User: One leucine, in a loop of DNA-deoxyinosine glycosylase from Enterococcaceae, is ringed by side chains of a 73-residue minibinder. How do the two proteins fit together?

The target: MKKGLDPIFNQDTNILVLGSAPSEQSLKKQQYYGNNGNQFWKMLFNYYNVPFETDYNKRVNFLLDHHIGLWDVYHLFEREGSLDTSFKTVELNDFSQILTQADIKLIITNGKKAYDEVINNQLFPEIKIVPCISTSGAANGQMEKRKMQWEEALEMVDKEF

The starting binder: QPDFSDLSPEQQEAMKKLIEIVKEKVKEGFASFDDMVKKARPELEALMKPFTKDQQIDLADYLYDIFNYLKDQ

The two are predicted to dock like this:
Amino acid sequence: MKKGLDPIFNQDTNILVLGSAPSEQSLKKQQYYGNNGNQFWKMLFNYYNVPFETDYNKRVNFLLDHHIGLWDVYHLFEREGSLDTSFKTVELNDFSQILTQADIKLIITNGKKAYDEVINNQLFPEIKIVPCISTSGAANGQMEKRKMQWEEALEMVDKEF
Amino acid sequence: QPDFSDLSPEQQEAMKKLIEIVKEKVKEGFASFDDMVKKARPELEALMKPFTKDQQIDLADYLYDIFNYLKDQ
Repeated sequence: MKKGLDPIFNQDTNILVLGSAPSEQSLKKQQYYGNNGNQFWKMLFNYYNVPFETDYNKRVNFLLDHHIGLWDVYHLFEREGSLDTSFKTVELNDFSQILTQADIKLIITNGKKAYDEVINNQLFPEIKIVPCISTSGAANGQMEKRKMQWEEALEMVDKEF
Repeated sequence: QPDFSDLSPEQQEAMKKLIEIVKEKVKEGFASFDDMVKKARPELEALMKPFTKDQQIDLADYLYDIFNYLKDQ
């Protein structure tokens, strides 16, 4: 049984980016999207047209300054084999923690599994959900479509906040 | 660490085949990705062999995404 990462947000956060569960390397580093080849951080800094920041804590501060938070759907999870994408045992995070402390106006799901969990469990019934193609390097074959989706989602952030 | 930017030719070919199998299997009408994996596991595992365990996990999650995007169409 593995435990997901703590959420990153503050009272000024209006956008939550939500994946399903952290990778093994992200857990070891205790860093969101810390596995090599994940495009989330590069995409974020490219979108705002600023030089990439190599220090994780500074990347988190930049994210928070743009009113964006990070979390995942699963709090506790266990995966048997590489092909077993339906975790054997799962417990979802309690999203009331973030919803009572920040005015979340938009959920961006990172990957289809996160989107399906959000919709099927009705996790955010009063908040707009924007599905995006996963920032995993495995999805790089769709990089042009993914870039367009993430840019469109982030433009909603900039226009409303 | 999983990184799909520097795949060998063997890994690239295996990834293409994995994606094509998933596209083909969606047409067969499996109820879920897990049901499709149960039917095709030996073939999928053979194609996953050139990848590290972490790469296999990321790739399987991507195949899940492809399956369900196509199924929802």

Reply: That leucine is target L83, which meets V37 and L44 on binder helix 2 and A60 on helix 3. Helix 3 also reaches target R79 and K112, while the binder's N-terminal loop lies against target G137 and A138. Every structure and effect on binding here comes from prediction, so each is a plausible estimate rather than a measurement.

User: Taking this binder as the reference, what do Q1N and D61T do?

Reply: They are expected to hurt. N1 hydrogen-bonds to target Q25 instead of N36. On helix 3, T61 cannot replace the aspartate's salt bridge to target R79, which may be the greater cost.

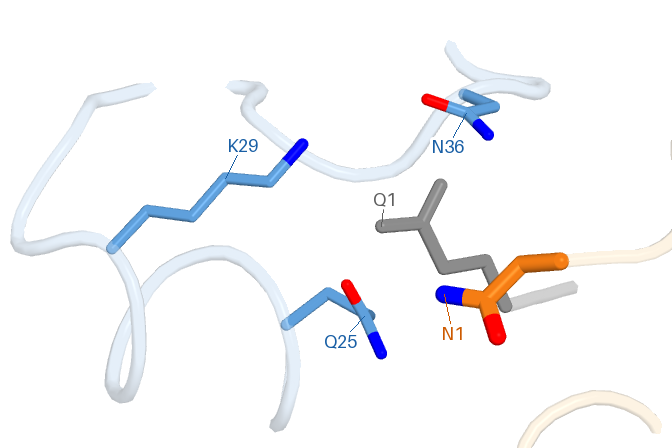
Q1N near target Q25, K29 and N36, with the old side chain gray, the new one orange and target residues blue. Only one of the repeated predictions is pictured each time, with dashes for its possible hydrogen bonds; the text counts only contacts that most of the models share.

User: What about F4Y, E45M and D58R?

Reply: Predicted binding is far weaker, with no reliable pose. Binder F4 normally rests on target G137 and A138, E45 grazes L83, and D58 lies near N35 and S136. The added hydroxyl or either lost acid could be responsible.

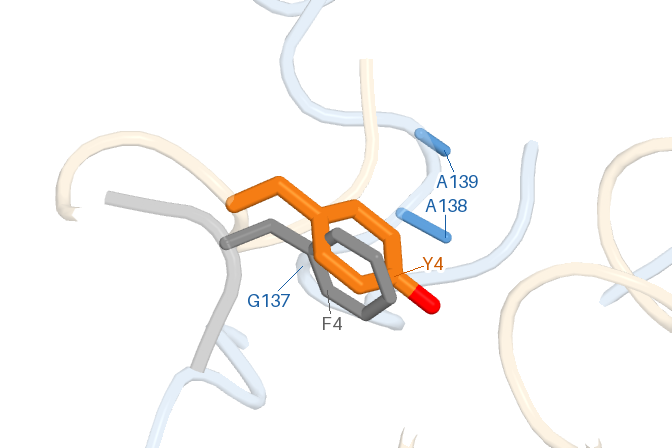
F4Y beside target G137, A138 and A139.

User: And M15K, I57V and Y69E?

Reply: This variant scores above the reference and replaces it. On helix 1, K15 exchanges methionine's packing on target A138 for a hydrogen bond to its backbone, a plausible gain. V57 still touches target R79 and S82, while E69 mostly gives up the tyrosine's contact with K112. No single change can be credited.

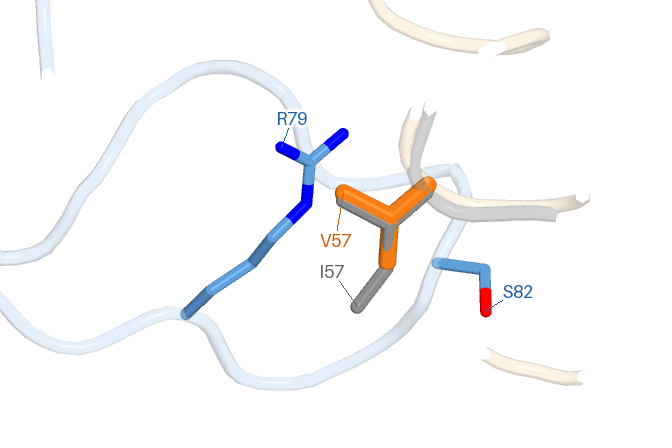
I57V beside target R79 and S82.

User: How do Q1A, F4T and Y64L fare on that background?

Reply: They underperform badly in silico, and the pose shifts. A1 and T4 lose steady contact with the target. On helix 3, L64 retains target T85 but loses the tyrosine's packing on K112 and K113 and its hydrogen bond to D116. Binder Y62 and D65 lose hydrogen bonds too.

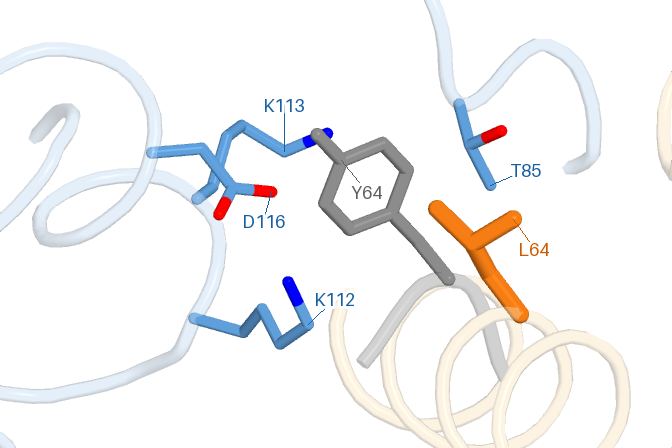
Y64L with target T85, K112, K113 and D116.

User: Suppose we make F4L, D6G and V22I.

Reply: The result scores far below the reference. Binder positions 6 and 22 have no steady target contact either way, but L4 leaves target G137 and A138, and Q1 releases Q25. Those small target residues may offer a surface better suited to a flat ring than a branched chain.

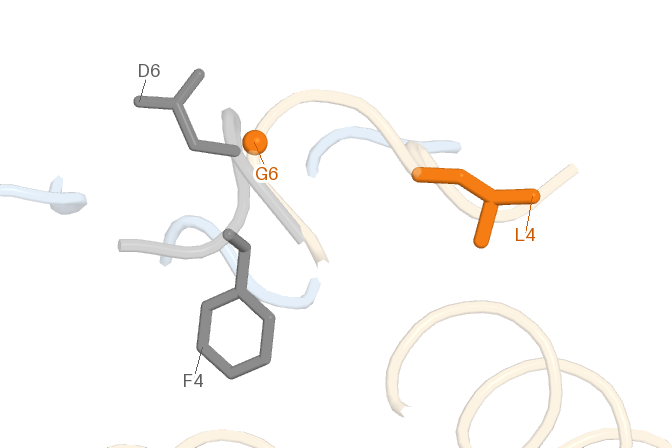
F4L and D6G, with no target residue close enough to draw.

User: What happens with Q1H and Y62Q?

Reply: They are predicted to destabilize the complex severely, leaving its arrangement uncertain. In the reference, Q1 hydrogen-bonds to target Q25 and N36, while Y62 on helix 3 covers A138 and A139 and bonds to Q142. Glutamine can hydrogen-bond but probably cannot replace the ring's packing.

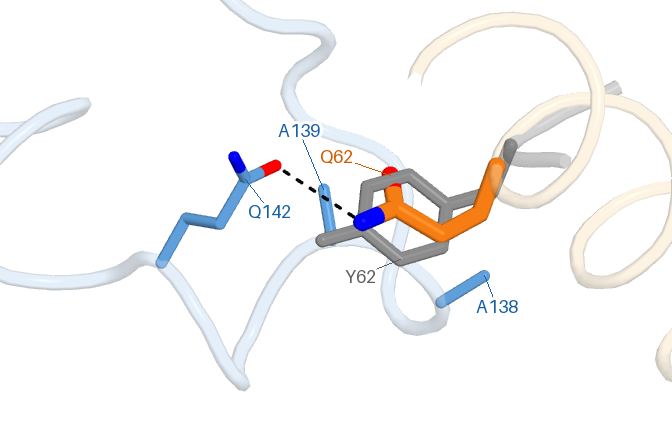
Y62Q near target A138, A139 and Q142.

User: And D34T with D58F?

Reply: Predicted binding is weaker. T34 on helix 2 keeps the hydrogen bond to target S86, and F58 on helix 3 gains packing against S23 and N35, although Q1 loses its bond to Q25. A nonpolar ring may be a poor match for those polar neighbours.

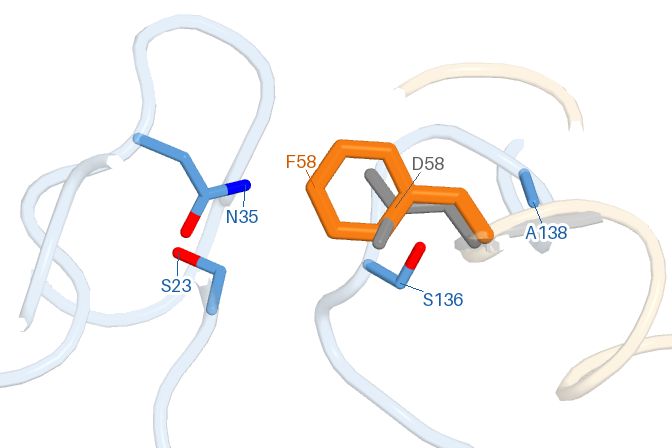
D58F among target S23, N35, S136 and A138.

User: What of D34F and E45D?

Reply: That pair is expected to hurt considerably. F34 lies against target D84 and cannot hydrogen-bond to S86, while binder F33 and Y64 both lose contact with T85. D45 only brushes target L83, as before, so position 34 seems the likelier cause.

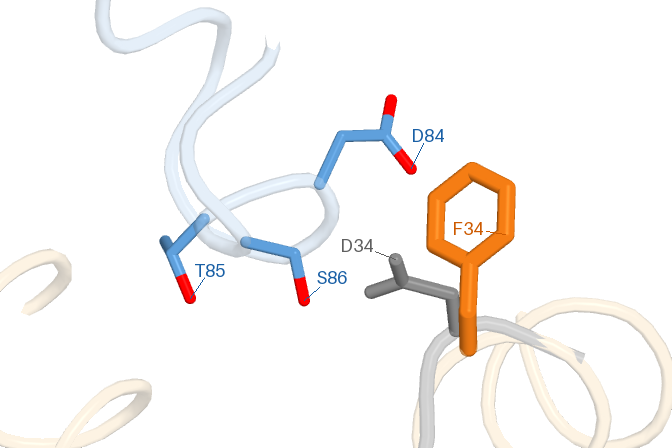
D34F beside target D84, T85 and S86.

User: How about F4W and D58E?

Reply: This variant outperforms the reference in silico and takes its place. W4 keeps an aromatic face on target G137 and A138. E58, one carbon longer than aspartate, turns glancing contacts into hydrogen bonds with target N35 and S136. The larger ring, the longer reach or both could account for the gain.

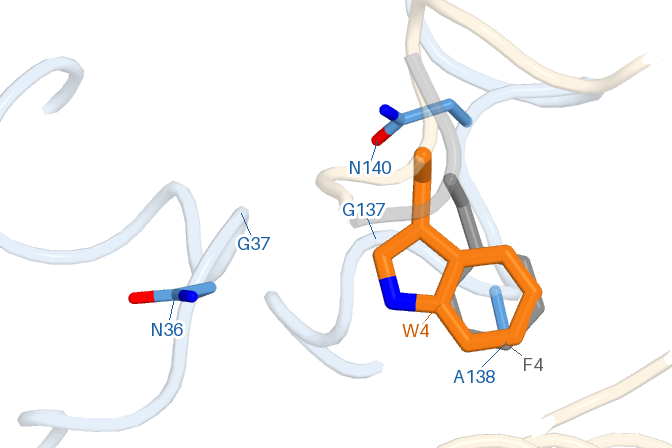
F4W near target N36, G37, G137, A138 and N140.

User: From there, what do V57I and E58R do?

Reply: Predicted binding is much weaker, and no trustworthy pose emerges. Isoleucine already fits against target R79 and S82 in the starting binder, so suspicion falls on R58. It replaces the carboxylate that accepts hydrogen bonds from target N35 and S136 with a bulky, positive donor.

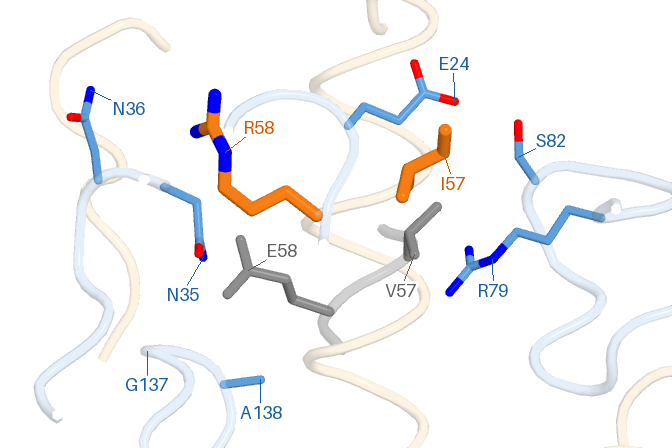
V57I and E58R with target residues including N35, R79 and S82.

User: And R41F, L44V and E45W, all on helix 2?

Reply: Together they score far below the reference. F41 packs against target L83 but forfeits the salt bridge to D84. V44 still reaches L83, and W45 merely skims target S82. Extra hydrophobic contact apparently does not repay the lost charge pair.

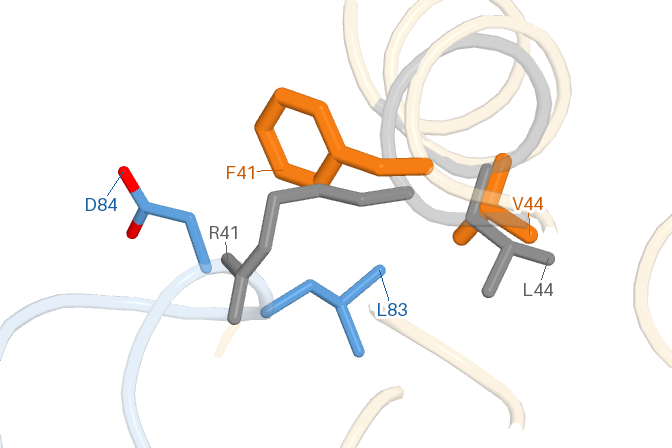
R41F and L44V beside target L83 and D84.

User: What do W4V, A60N and D61H give?

Reply: They are predicted to destabilize the complex greatly, and its pose is unresolved. The binder loses its ring over target G137 and A138, its small nonpolar partner for L83, and the acid that pairs with R79. Any of these could matter.

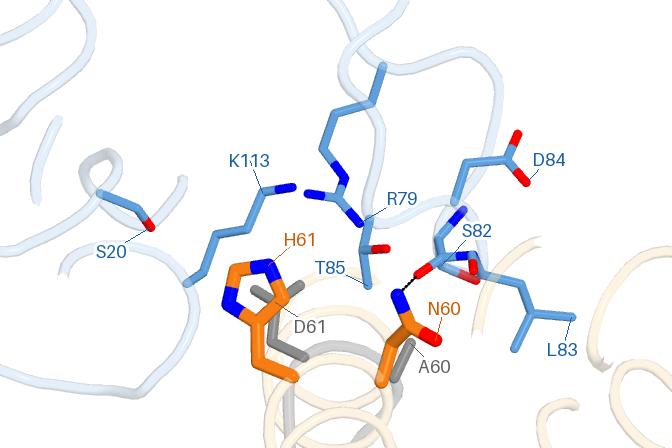
A60N and D61H with target residues including R79, L83 and T85.

User: And W4L, M48K and D61E?

Reply: This variant underperforms by a wide margin in silico, with no dependable pose. Leucine again replaces the ring at position 4, and K48 puts a charge where methionine grazes target L83. E61 keeps the charge for target R79, but its extra length cannot be judged separately.

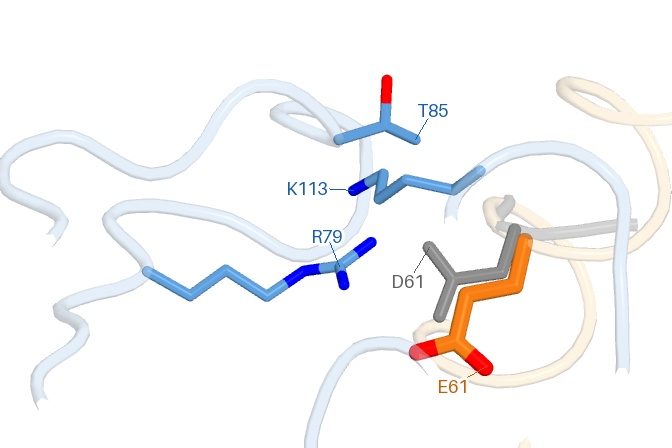
D61E near target R79, T85 and K113.

User: What about W4N, D54T and A60L?

Reply: These are expected to hurt a great deal, and the binder cannot be placed reliably. Besides removing the tryptophan, they replace the helix 3 aspartate that hydrogen-bonds to target Q25. Leucine at 60 may also crowd target L83.

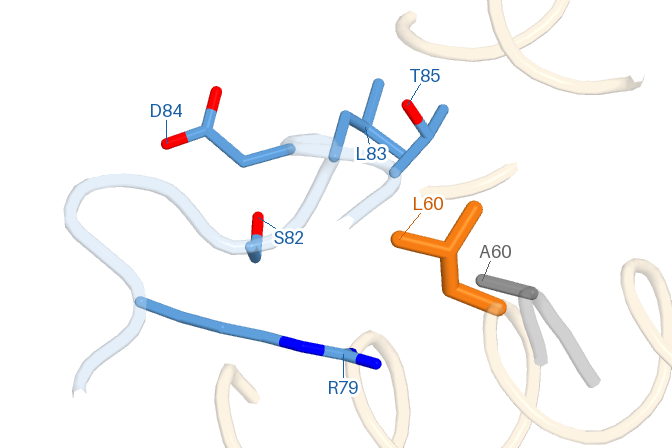
A60L with target R79, S82, L83, D84 and T85.

User: How do Q56E and Y64M compare?

Reply: They score well below the reference. E56 preserves the hydrogen bond to target S82, but M64, like leucine earlier, holds only T85 and misses K112, K113 and D116. Binder Y62 and D65 again lose their bonds to target Q142 and K112, suggesting that Y64 steadies this stretch of helix 3.

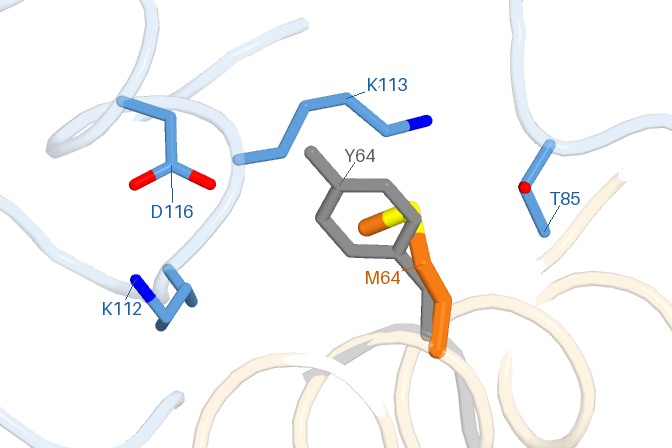
Y64M with target T85, K112, K113 and D116.

User: And D34E with D72W?

Reply: Predicted binding is far weaker, even though E34 hydrogen-bonds to both target T85 and S86. On helix 3, W72 makes no steady contact, and losing the salt bridge to target K112 may outweigh relief from the like charge of D116. Binder D54 and Y62 also lose hydrogen bonds.

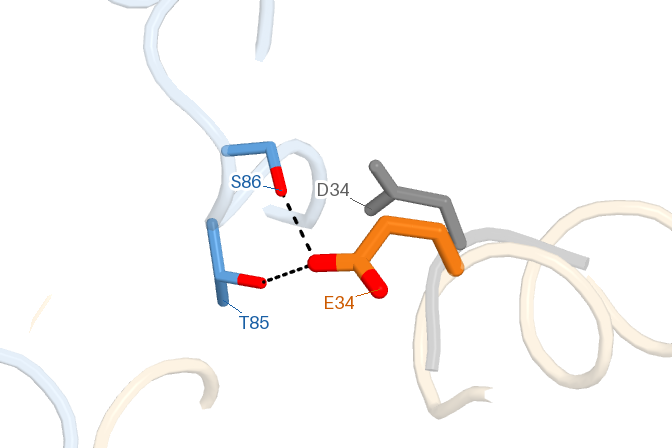
D34E beside target T85 and S86.

User: What do K25I, D34E and Y62F do?

Reply: They underperform in silico. Binder position 25 makes no steady contact either way. E34 repeats its extra hydrogen bond, and D54 again releases target Q25. F62 still covers target A138 and A139 but lacks the hydroxyl for Q142, a plausible cost that cannot be separated from the other changes.

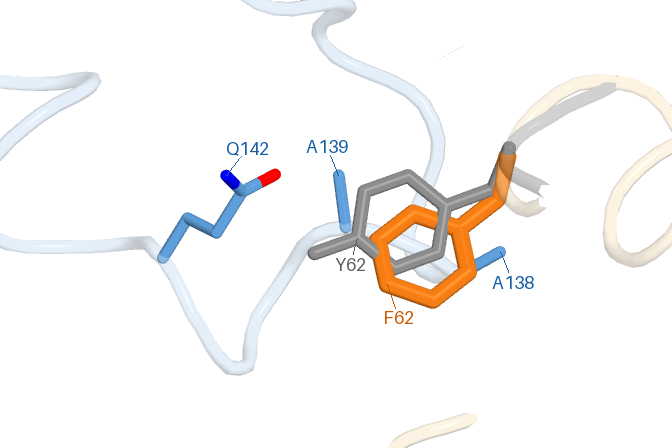
Y62F near target A138, A139 and Q142.

User: Which design comes out best, and what does this target want?

Reply: The best carries F4W, M15K, I57V, D58E and Y69E. It scores far above the starting binder, with a confidently predicted interface.

Its sequence: QPDWSDLSPEQQEAKKKLIEIVKEKVKEGFASFDDMVKKARPELEALMKPFTKDQQVELADYLYDIFNELKDQ

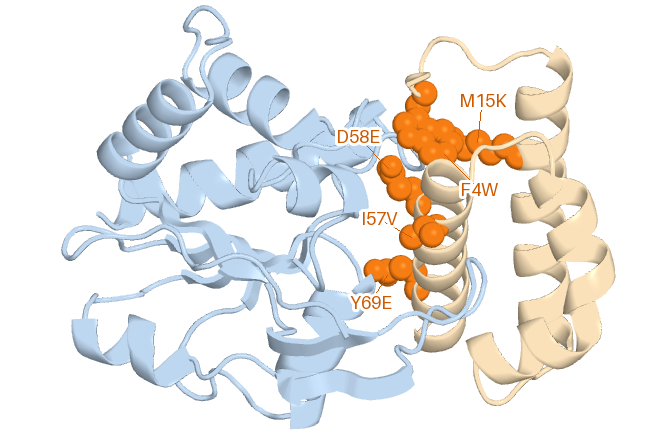
The final complex, with the target pale blue, the binder pale orange and the side chains that differ from the start as orange spheres.

Reply: The predictions favor tryptophan or phenylalanine at binder position 4, over target G137 and A138, and tyrosines at 62 and 64, which combine packing with hydrogen bonds to target Q142 and D116. Binder V37, L44 and a small A60 supply the nonpolar cover for target L83.

They also favor keeping three salt bridges, from binder R41, D61 and D72 to target D84, R79 and K112 respectively. Hydrogen bonds complete the fit: binder E58 to target N35 and S136, D34 to S86, and K15 to the A138 backbone.

They argue against non-aromatic residues at 4, 62 or 64, arginine at 58, and trading polar partners for hydrophobic bulk. Since every variant combines changes, each single-position preference remains an inference.